Q: How does a nanobody grip a patch where glutamates and an arginine lie among small hydrophobic side chains and exposed backbone? Polar groups that give up water need new partners, while the nonpolar ones need a close fit. The target is a YCII-related domain-containing protein from Pseudomonas.

Target sequence: MLYAITLTYIESSDAINAVLDTHKNWLAHHLSTERILCAGPLAHGGGGFILAHAATLSEIEEMLADDPFVAEGLVRTDILAIQPALRATNFPGDWAEGAKPIAPGQG

Starting nanobody: DVQLQESGGGLVQAGGSLRLSCAASGSIFRDFLVGWWRQAPGKEREFVARISRAGRIKLADSVKGRFTISIDSAENTLALQMNRLKPEDTAVYYCFANRSRDYWGQGTQVTVSS

Modelled complex:
């Protein structure tokens, strides 16, 4: 399963900035284990986005519980679970198990 | 799935006190960002108080010094102690929990008469 995770800021930028380095270390760890696929700030501001994969929602919730932003109550979280049906052939298959690959130029 | 049920609302005179409770089924409050919001007639829902998973408490400025928020882990309930109530505190009070999505109770009416 893929999980689209939105973190919405509910505290001041000073409070966010005070734990930002620890949050980045948490991200780097989960990127290195390939639990998190990519992450970044929302383009319109006010929060961040994380794309992750796991077998269950509980695994994602356990991962997020250790995020300093979540643990300190600096963000509200929303998680959308996605069962991938289709993928581009260059998207890693392990991250979209059961998805049909569609090659470039396929019609 | 998480279900939230508020209790303890009612009519009270200005200067009085009320204690709201929220019971959860399906999950334990300590695993969530939890709190209270309120909505007066014709107004948008507004933040009152919250507790983070790490135990950090935040209160809205309008209720600081008057309201106290707590979790009873043994009974798995969230409480809001409201002291020195004002007519401006009249609203429907909602229990709130967030982890993967927002969960809201149905609300309990608090009416403060002058």
């Amino acid at each position: 399963m893929l999980y689209a995770i939105t973190l919405t800021y509910i505290e001041s930028s000073d409070a966010i900035n005070a734990v930002l380095d620890t949050h980045k270390n948490w991200l780097a760890h989960h990127l290195s284990t390939e639990r998190i696929l990519c992450a970044g700030p929302l383009a319109h501001g006010g929060g961040g986005f994380i794309l992750a994969h796991a077998a269950t929602l509980s695994e994602i919730e356990e991962m997020l519980a250790d995020d300093p932003f979540v643990a300190e109550g600096l963000v509200r979280t929303d998680i959308l679970a996605i069962q991938p049906a289709l993928r581009a052939t260059n998207f890693p298959g392990d991250w979209a198990e059961g998805a049909k690959p569609i090659a470039p130029g396929q019609g | 799935d998480v279900q939230l049920q508020e209790s303890g609302g009612g009519l009270v005179q200005a200067g009085g006190s009320l204690r709201l409770s929220c019971a959860a089924s399906g999950s334990i409050f300590r695993d969530f960002l939890v709190g209270w919001w309120r909505q007066a007639p014709g107004k948008e829902r507004e933040f009152v108080a919250r507790i983070s998973r790490a135990g950090r408490i935040k209160l809205a400025d309008s209720v600081k010094g008057r309201f106290t928020i707590s979790i009873d882990s043994a009974e798995n309930t969230l409480a809001l102690q409201m002291n020195r109530l004002k007519p401006e505190d009249t609203a429907v009070y909602y229990c709130f929990a967030n982890r993967s999505r927002d969960y809201w109770g149905q609300g309990t009416q608090v009416t403060v008469s002058s």

A: The structures and binding outcomes discussed here are all computed, not measured. Numbering runs sequentially along each chain, without an antibody scheme. Each mutant is built on and compared with the best design so far, called the template.

Q: What does A54S do? In CDR2, the nanobody's A54 rests against target E72 and shares a backbone hydrogen bond with target A71.

A: The modelled interaction gets stronger, and this mutant becomes the template. Serine keeps the backbone bond and adds hydrogen bonds to E72 and the A71 backbone, so its hydroxyl probably satisfies nearby polar groups. The nanobody's R56 also moves its salt bridge from target E72 to E11.

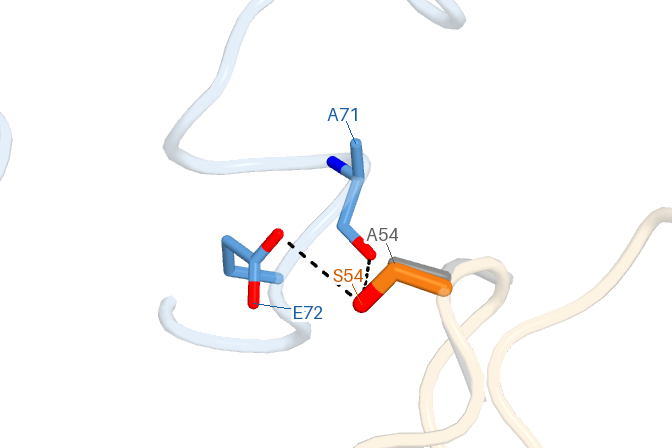
A54S beside target A71 and E72, with the old side chain gray, the new one orange and target residues blue. Throughout, dashed lines are the polar contacts of just the one model drawn; the text counts only contacts that most of the models share.

Q: And R101G, in CDR3, where the arginine only grazes target T77 and D78?

A: Predicted binding weakens, so R101 stays. Glycine grazes the same residues, leaving the loss unexplained by contacts. Added loop flexibility is one possibility.

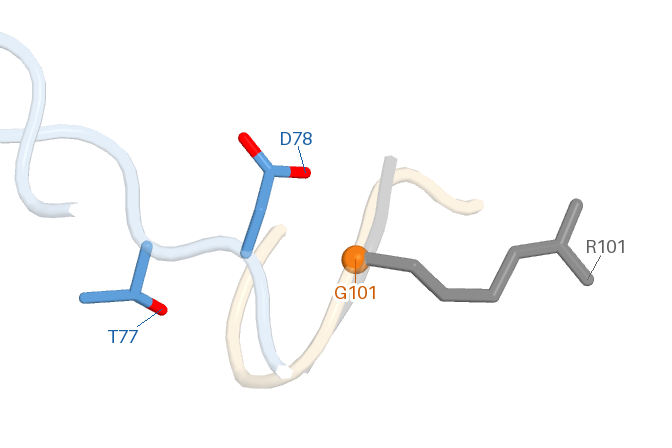
R101G near target T77 and D78.

Q: S54 now hydrogen-bonds to target A71 and E72. What about S54T?

A: The modelled interaction is about the same, and the template keeps serine. Threonine preserves those bonds and adds packing against both residues, which suggests that the hydroxyl matters more than an extra methyl.

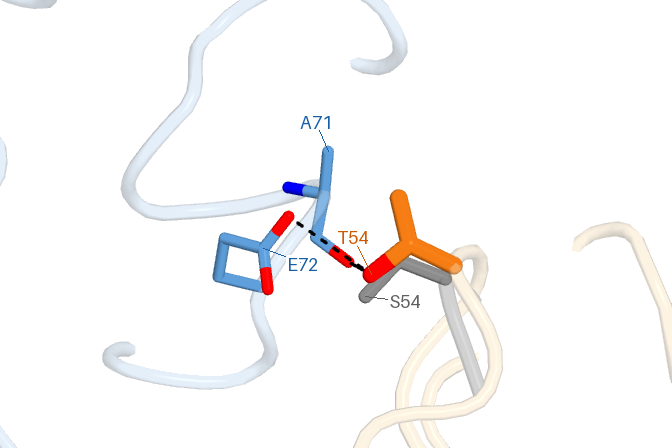
S54T beside target A71 and E72.

Q: How does L33M+R56K fare? L33 in CDR1 brushes target I10, G73 and V75, while R56 lies against target E11 in a salt bridge.

A: It is predicted to bind far more weakly, and the nanobody can no longer be placed reliably. Lysine keeps the charge but lacks arginine's broad hydrogen-bonding tip, and methionine is more flexible than leucine. Either change could be responsible.

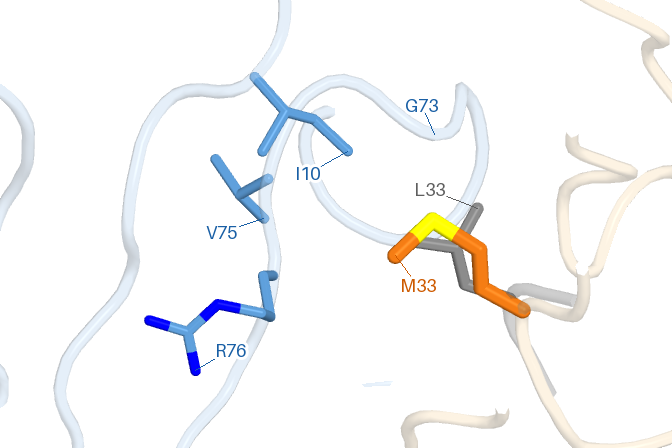
L33M near target I10, G73, V75 and R76.

Q: What about R50H+K58V? Both original residues form salt bridges with target E11, and R50 also leans on target I10 and hydrogen-bonds to its backbone.

A: The computed interaction gets much weaker, with no dependable binding geometry. Removing two positive charges beside E11 is a plausible cause, though their separate roles are unresolved.

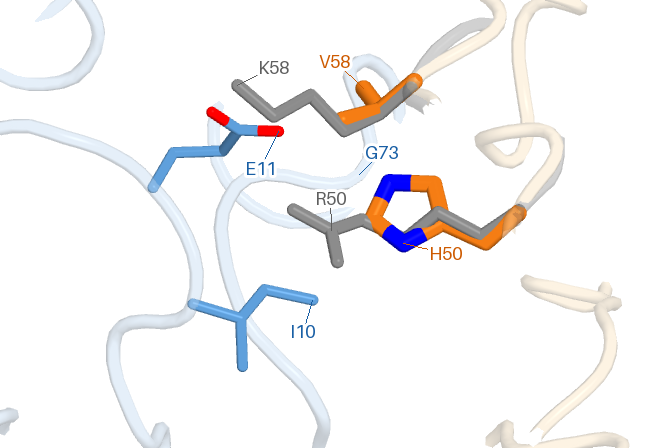
R50H+K58V laid onto the template's pose, near target I10, E11 and G73.

Q: In this template, R53 rests against target V70. What follows from R53A?

A: Modelled binding is far weaker, and the arrangement of the complex becomes uncertain. Alanine may be too short to reach that part of the target's helical surface.

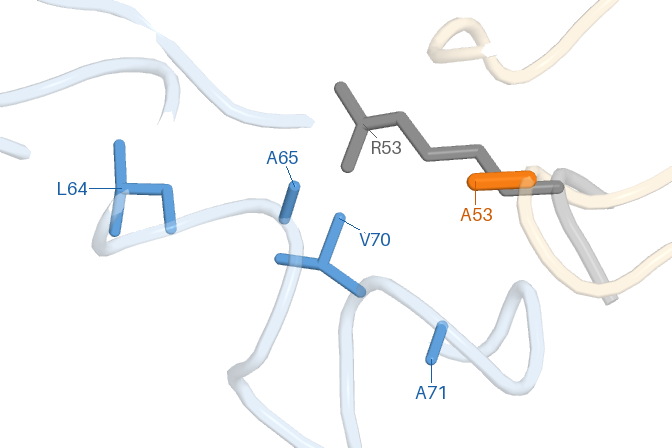
R53A near target L64, A65, V70 and A71.

Q: Its neighbour S52 touches target E72 and hydrogen-bonds to the backbone of A71. What does S52M do?

A: It greatly weakens the predicted interaction, leaving no trustworthy pose. A long methionine probably crowds a spot where the loop runs close to the target.

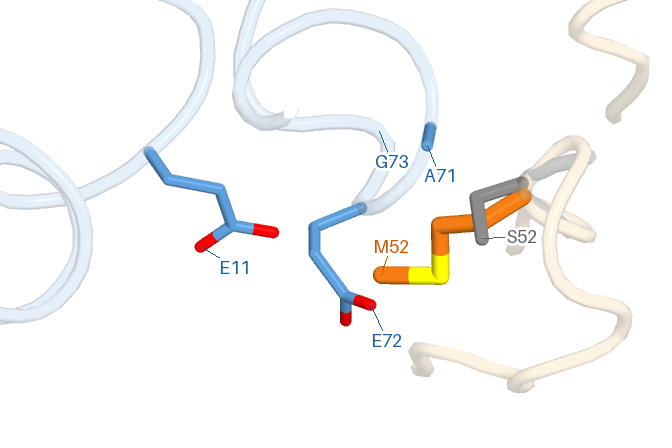
S52M near target E11, A71, E72 and G73.

Q: In CDR3, N98 lies against target R76 and hydrogen-bonds to both the backbone and side chain of T77. What about N98S?

A: The modelled interaction becomes much weaker, without a settled placement. Serine is polar too, but it may lack the reach to replace the amide's bonds to the target strand.

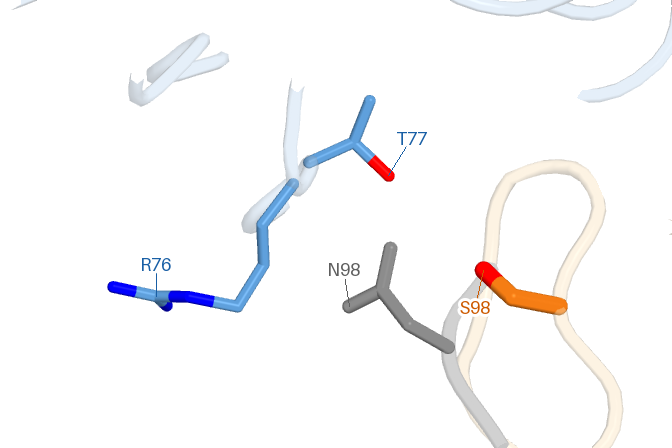
N98S beside target R76 and T77.

Q: And R53Y, which puts a ring where arginine meets target V70?

A: Predicted binding drops steeply, and no clear pose emerges. Bulk alone apparently cannot replace arginine, whose flexibility or charge may matter here.

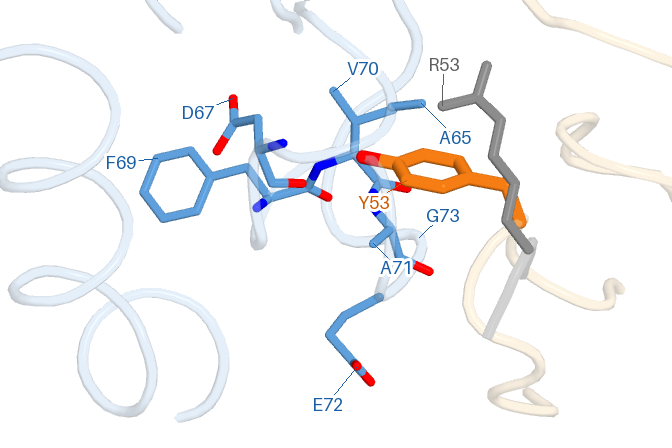
R53Y laid onto the template's pose, near target residues including A65, V70 and A71.

Q: What does S52A do, given the serine's bond to the target's A71 backbone and its contact with E72?

A: It strengthens the modelled interaction and joins A54S in the template. Alanine still touches E72, although the hydrogen bond is gone, as is the packing of nanobody R56 against target E11. The contacts do not explain the gain, but alongside S52M it suggests that small size matters more here than a hydroxyl.

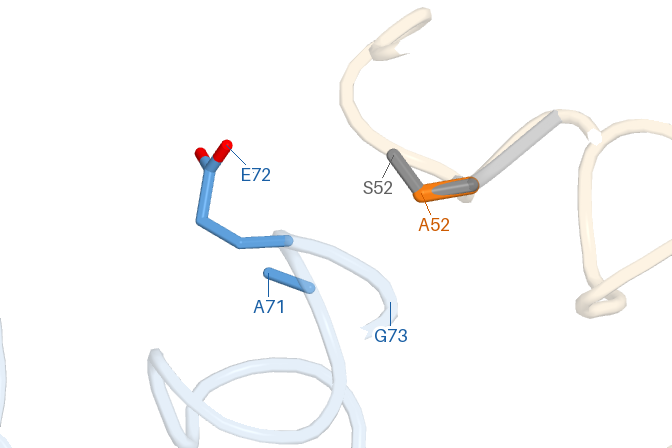
S52A beside target A71, E72 and G73.

Q: How about N98L+S100R? N98 touches target R76 and bonds to the T77 backbone. S100 contacts target L57 and I79, hydrogen-bonds to E61 and pairs backbones with I79.

A: The computed interaction is far weaker, and the mutant has no reliable position on the target. Leucine cannot make the amide's hydrogen bond, and arginine may be too large for the serine's space, but neither change is tested alone.

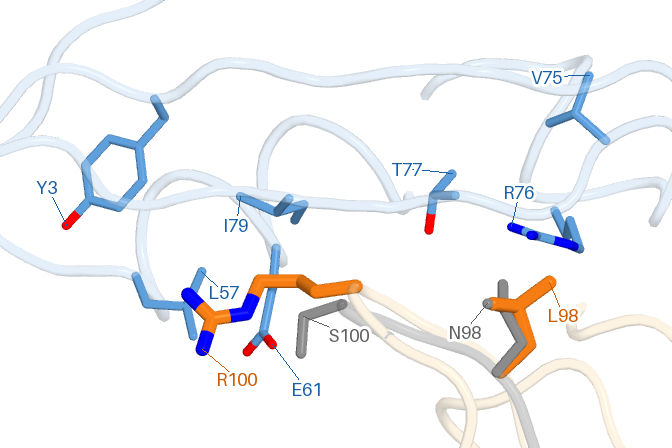
N98L+S100R laid onto the template's pose, near target residues including E61, R76, T77 and I79.

Q: And R50V+R53Y? R50 engages target I10 and E11, while R53 now rests on target A65.

A: Much weaker binding is predicted, with the pose left in doubt. Valine cannot supply R50's salt bridge or side-chain hydrogen bond. However, R53Y alone is damaging on the earlier template, so this mutant does not isolate the cost of losing R50.

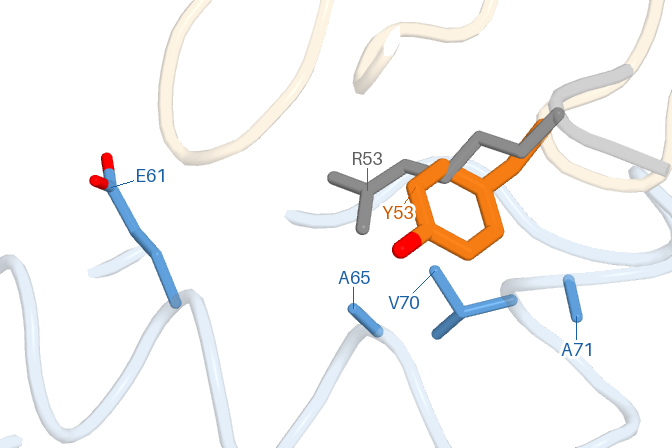
R53Y laid onto the template's pose, near target E61, A65, V70 and A71.

Q: What happens with R53G, at that same contact with target A65?

A: The modelled interaction gets weaker, so R53 remains. Glycine only skims target A71. Elsewhere, nanobody D31 meets target A65 and K58 gains packing against target E11, while S100 loses target L57. That adjustment may explain why glycine costs less than alanine or tyrosine does, although the templates differ.

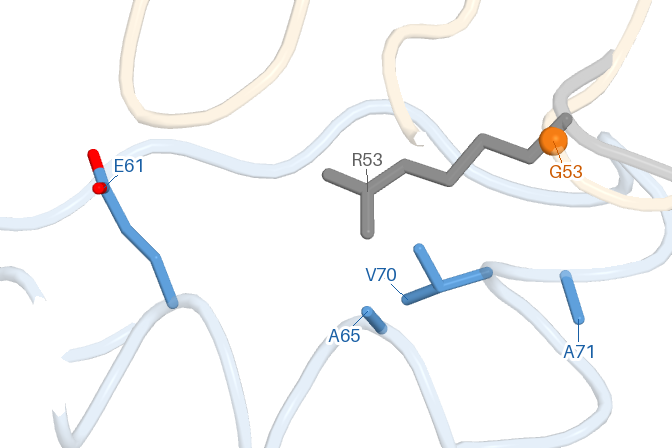
R53G near target E61, A65, V70 and A71.

Q: What about N98W, where asparagine contacts target R76 and the T77 backbone?

A: The predicted interaction weakens sharply, and no convincing complex forms in the model. Tryptophan can stack against arginine, but here its ring probably cannot fit while preserving the bond to the strand.

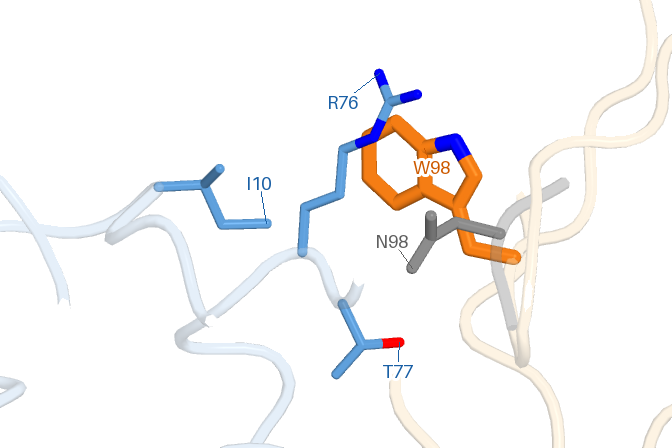
N98W near target I10, R76 and T77.

Q: How does F29S+R101G fare? F29 in CDR1 makes no lasting target contact, and R101 only grazes target T77 and D78.

A: Modelled binding gets stronger, and both changes enter the template. Neither new residue gains a contact, but nanobody F32 now settles against target E61, L64 and A65. Nanobody D102 no longer sits near the like-charged target D78, while R99 loses a backbone hydrogen bond to target T77. The loops seem to rearrange. Since R101G alone is unfavorable earlier, the gain may come from F29S or depend on the combination.

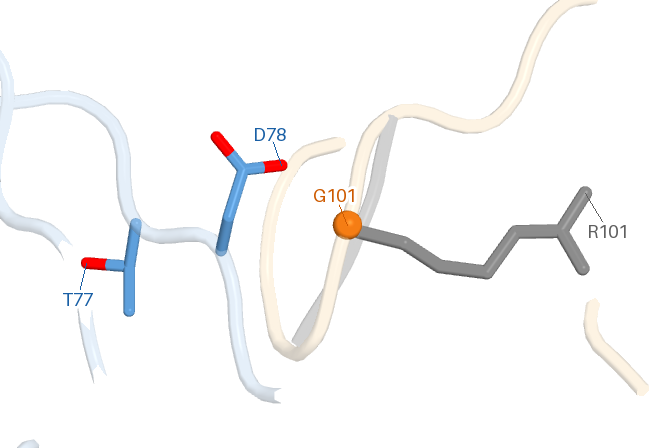
R101G, one of the paired changes, near target T77 and D78.

Q: N98Q lengthens the amide side chain that meets target R76 and the T77 backbone. What is the result?

A: The computed interaction is far weaker, so N98 stays. Glutamine keeps both contacts, but nanobody S100 loses its backbone bond to target I79, and L33 loses target R76. Nanobody R56 trades its bond to the target's E72 backbone for packing against E11, E72 and L74. The extra methylene may push CDR3 out of alignment with the strand.

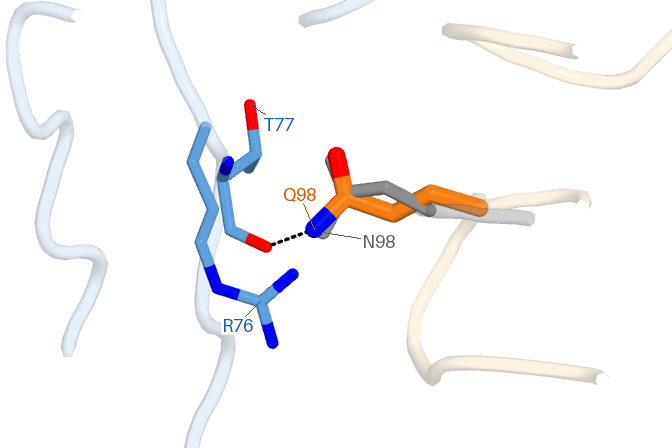
N98Q beside target R76 and T77.

Q: And F32M+S100H? F32 covers target E61, L64, A65, V70 and T77, while S100 touches target I79 and pairs with its backbone.

A: This mutant's modelled interaction is much weaker. Methionine makes no steady contact, and histidine touches I79 and bonds to E61 but loses the backbone pairing. Nanobody N98 and G101 gain bonds to target T77, while L33 and R56 lose contacts. The new bonds apparently cannot offset the lost packing and pairing, though neither change can be blamed alone.

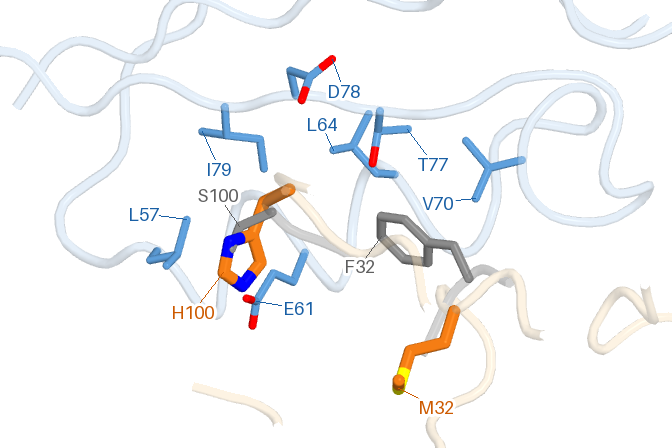
F32M+S100H near target residues including E61, L64, V70, T77 and I79.

Q: Which design comes out best overall?

A: The one carrying F29S+S52A+A54S+R101G. Its predicted interaction is far stronger than the starting nanobody's, with moderate confidence in the interface.

Final nanobody: DVQLQESGGGLVQAGGSLRLSCAASGSISRDFLVGWWRQAPGKEREFVARIARSGRIKLADSVKGRFTISIDSAENTLALQMNRLKPEDTAVYYCFANRSGDYWGQGTQVTVSS

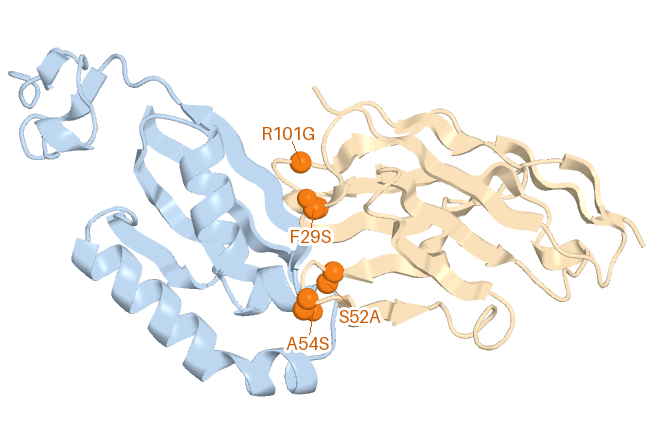
The final complex, with the target pale blue, the nanobody pale orange and the changed side chains as orange spheres.

Q: So what does this target want from a binder?

A: The predictions favor keeping the nanobody's positive R50, R56 and K58 around target E11, although that evidence comes from paired changes. Beside target A71 and E72, they favor a small alanine at nanobody position 52 and a hydroxyl, from serine or threonine, at 54. Arginine at 53 does better than alanine, glycine or tyrosine.

Along the target strand, they favor the nanobody's asparagine at 98, bonded to the T77 backbone, and probably a small residue at 100 that preserves pairing with I79. Nanobody R99 and D102 add salt bridges to target E61 and R76, respectively, and the aromatic F32 covers the neighbouring helical surface, with S29 and G101 best kept together.

The predictions argue against bulk at 52, stripping positive charge from CDR2, and any tested replacement at 98, even one as similar as glutamine.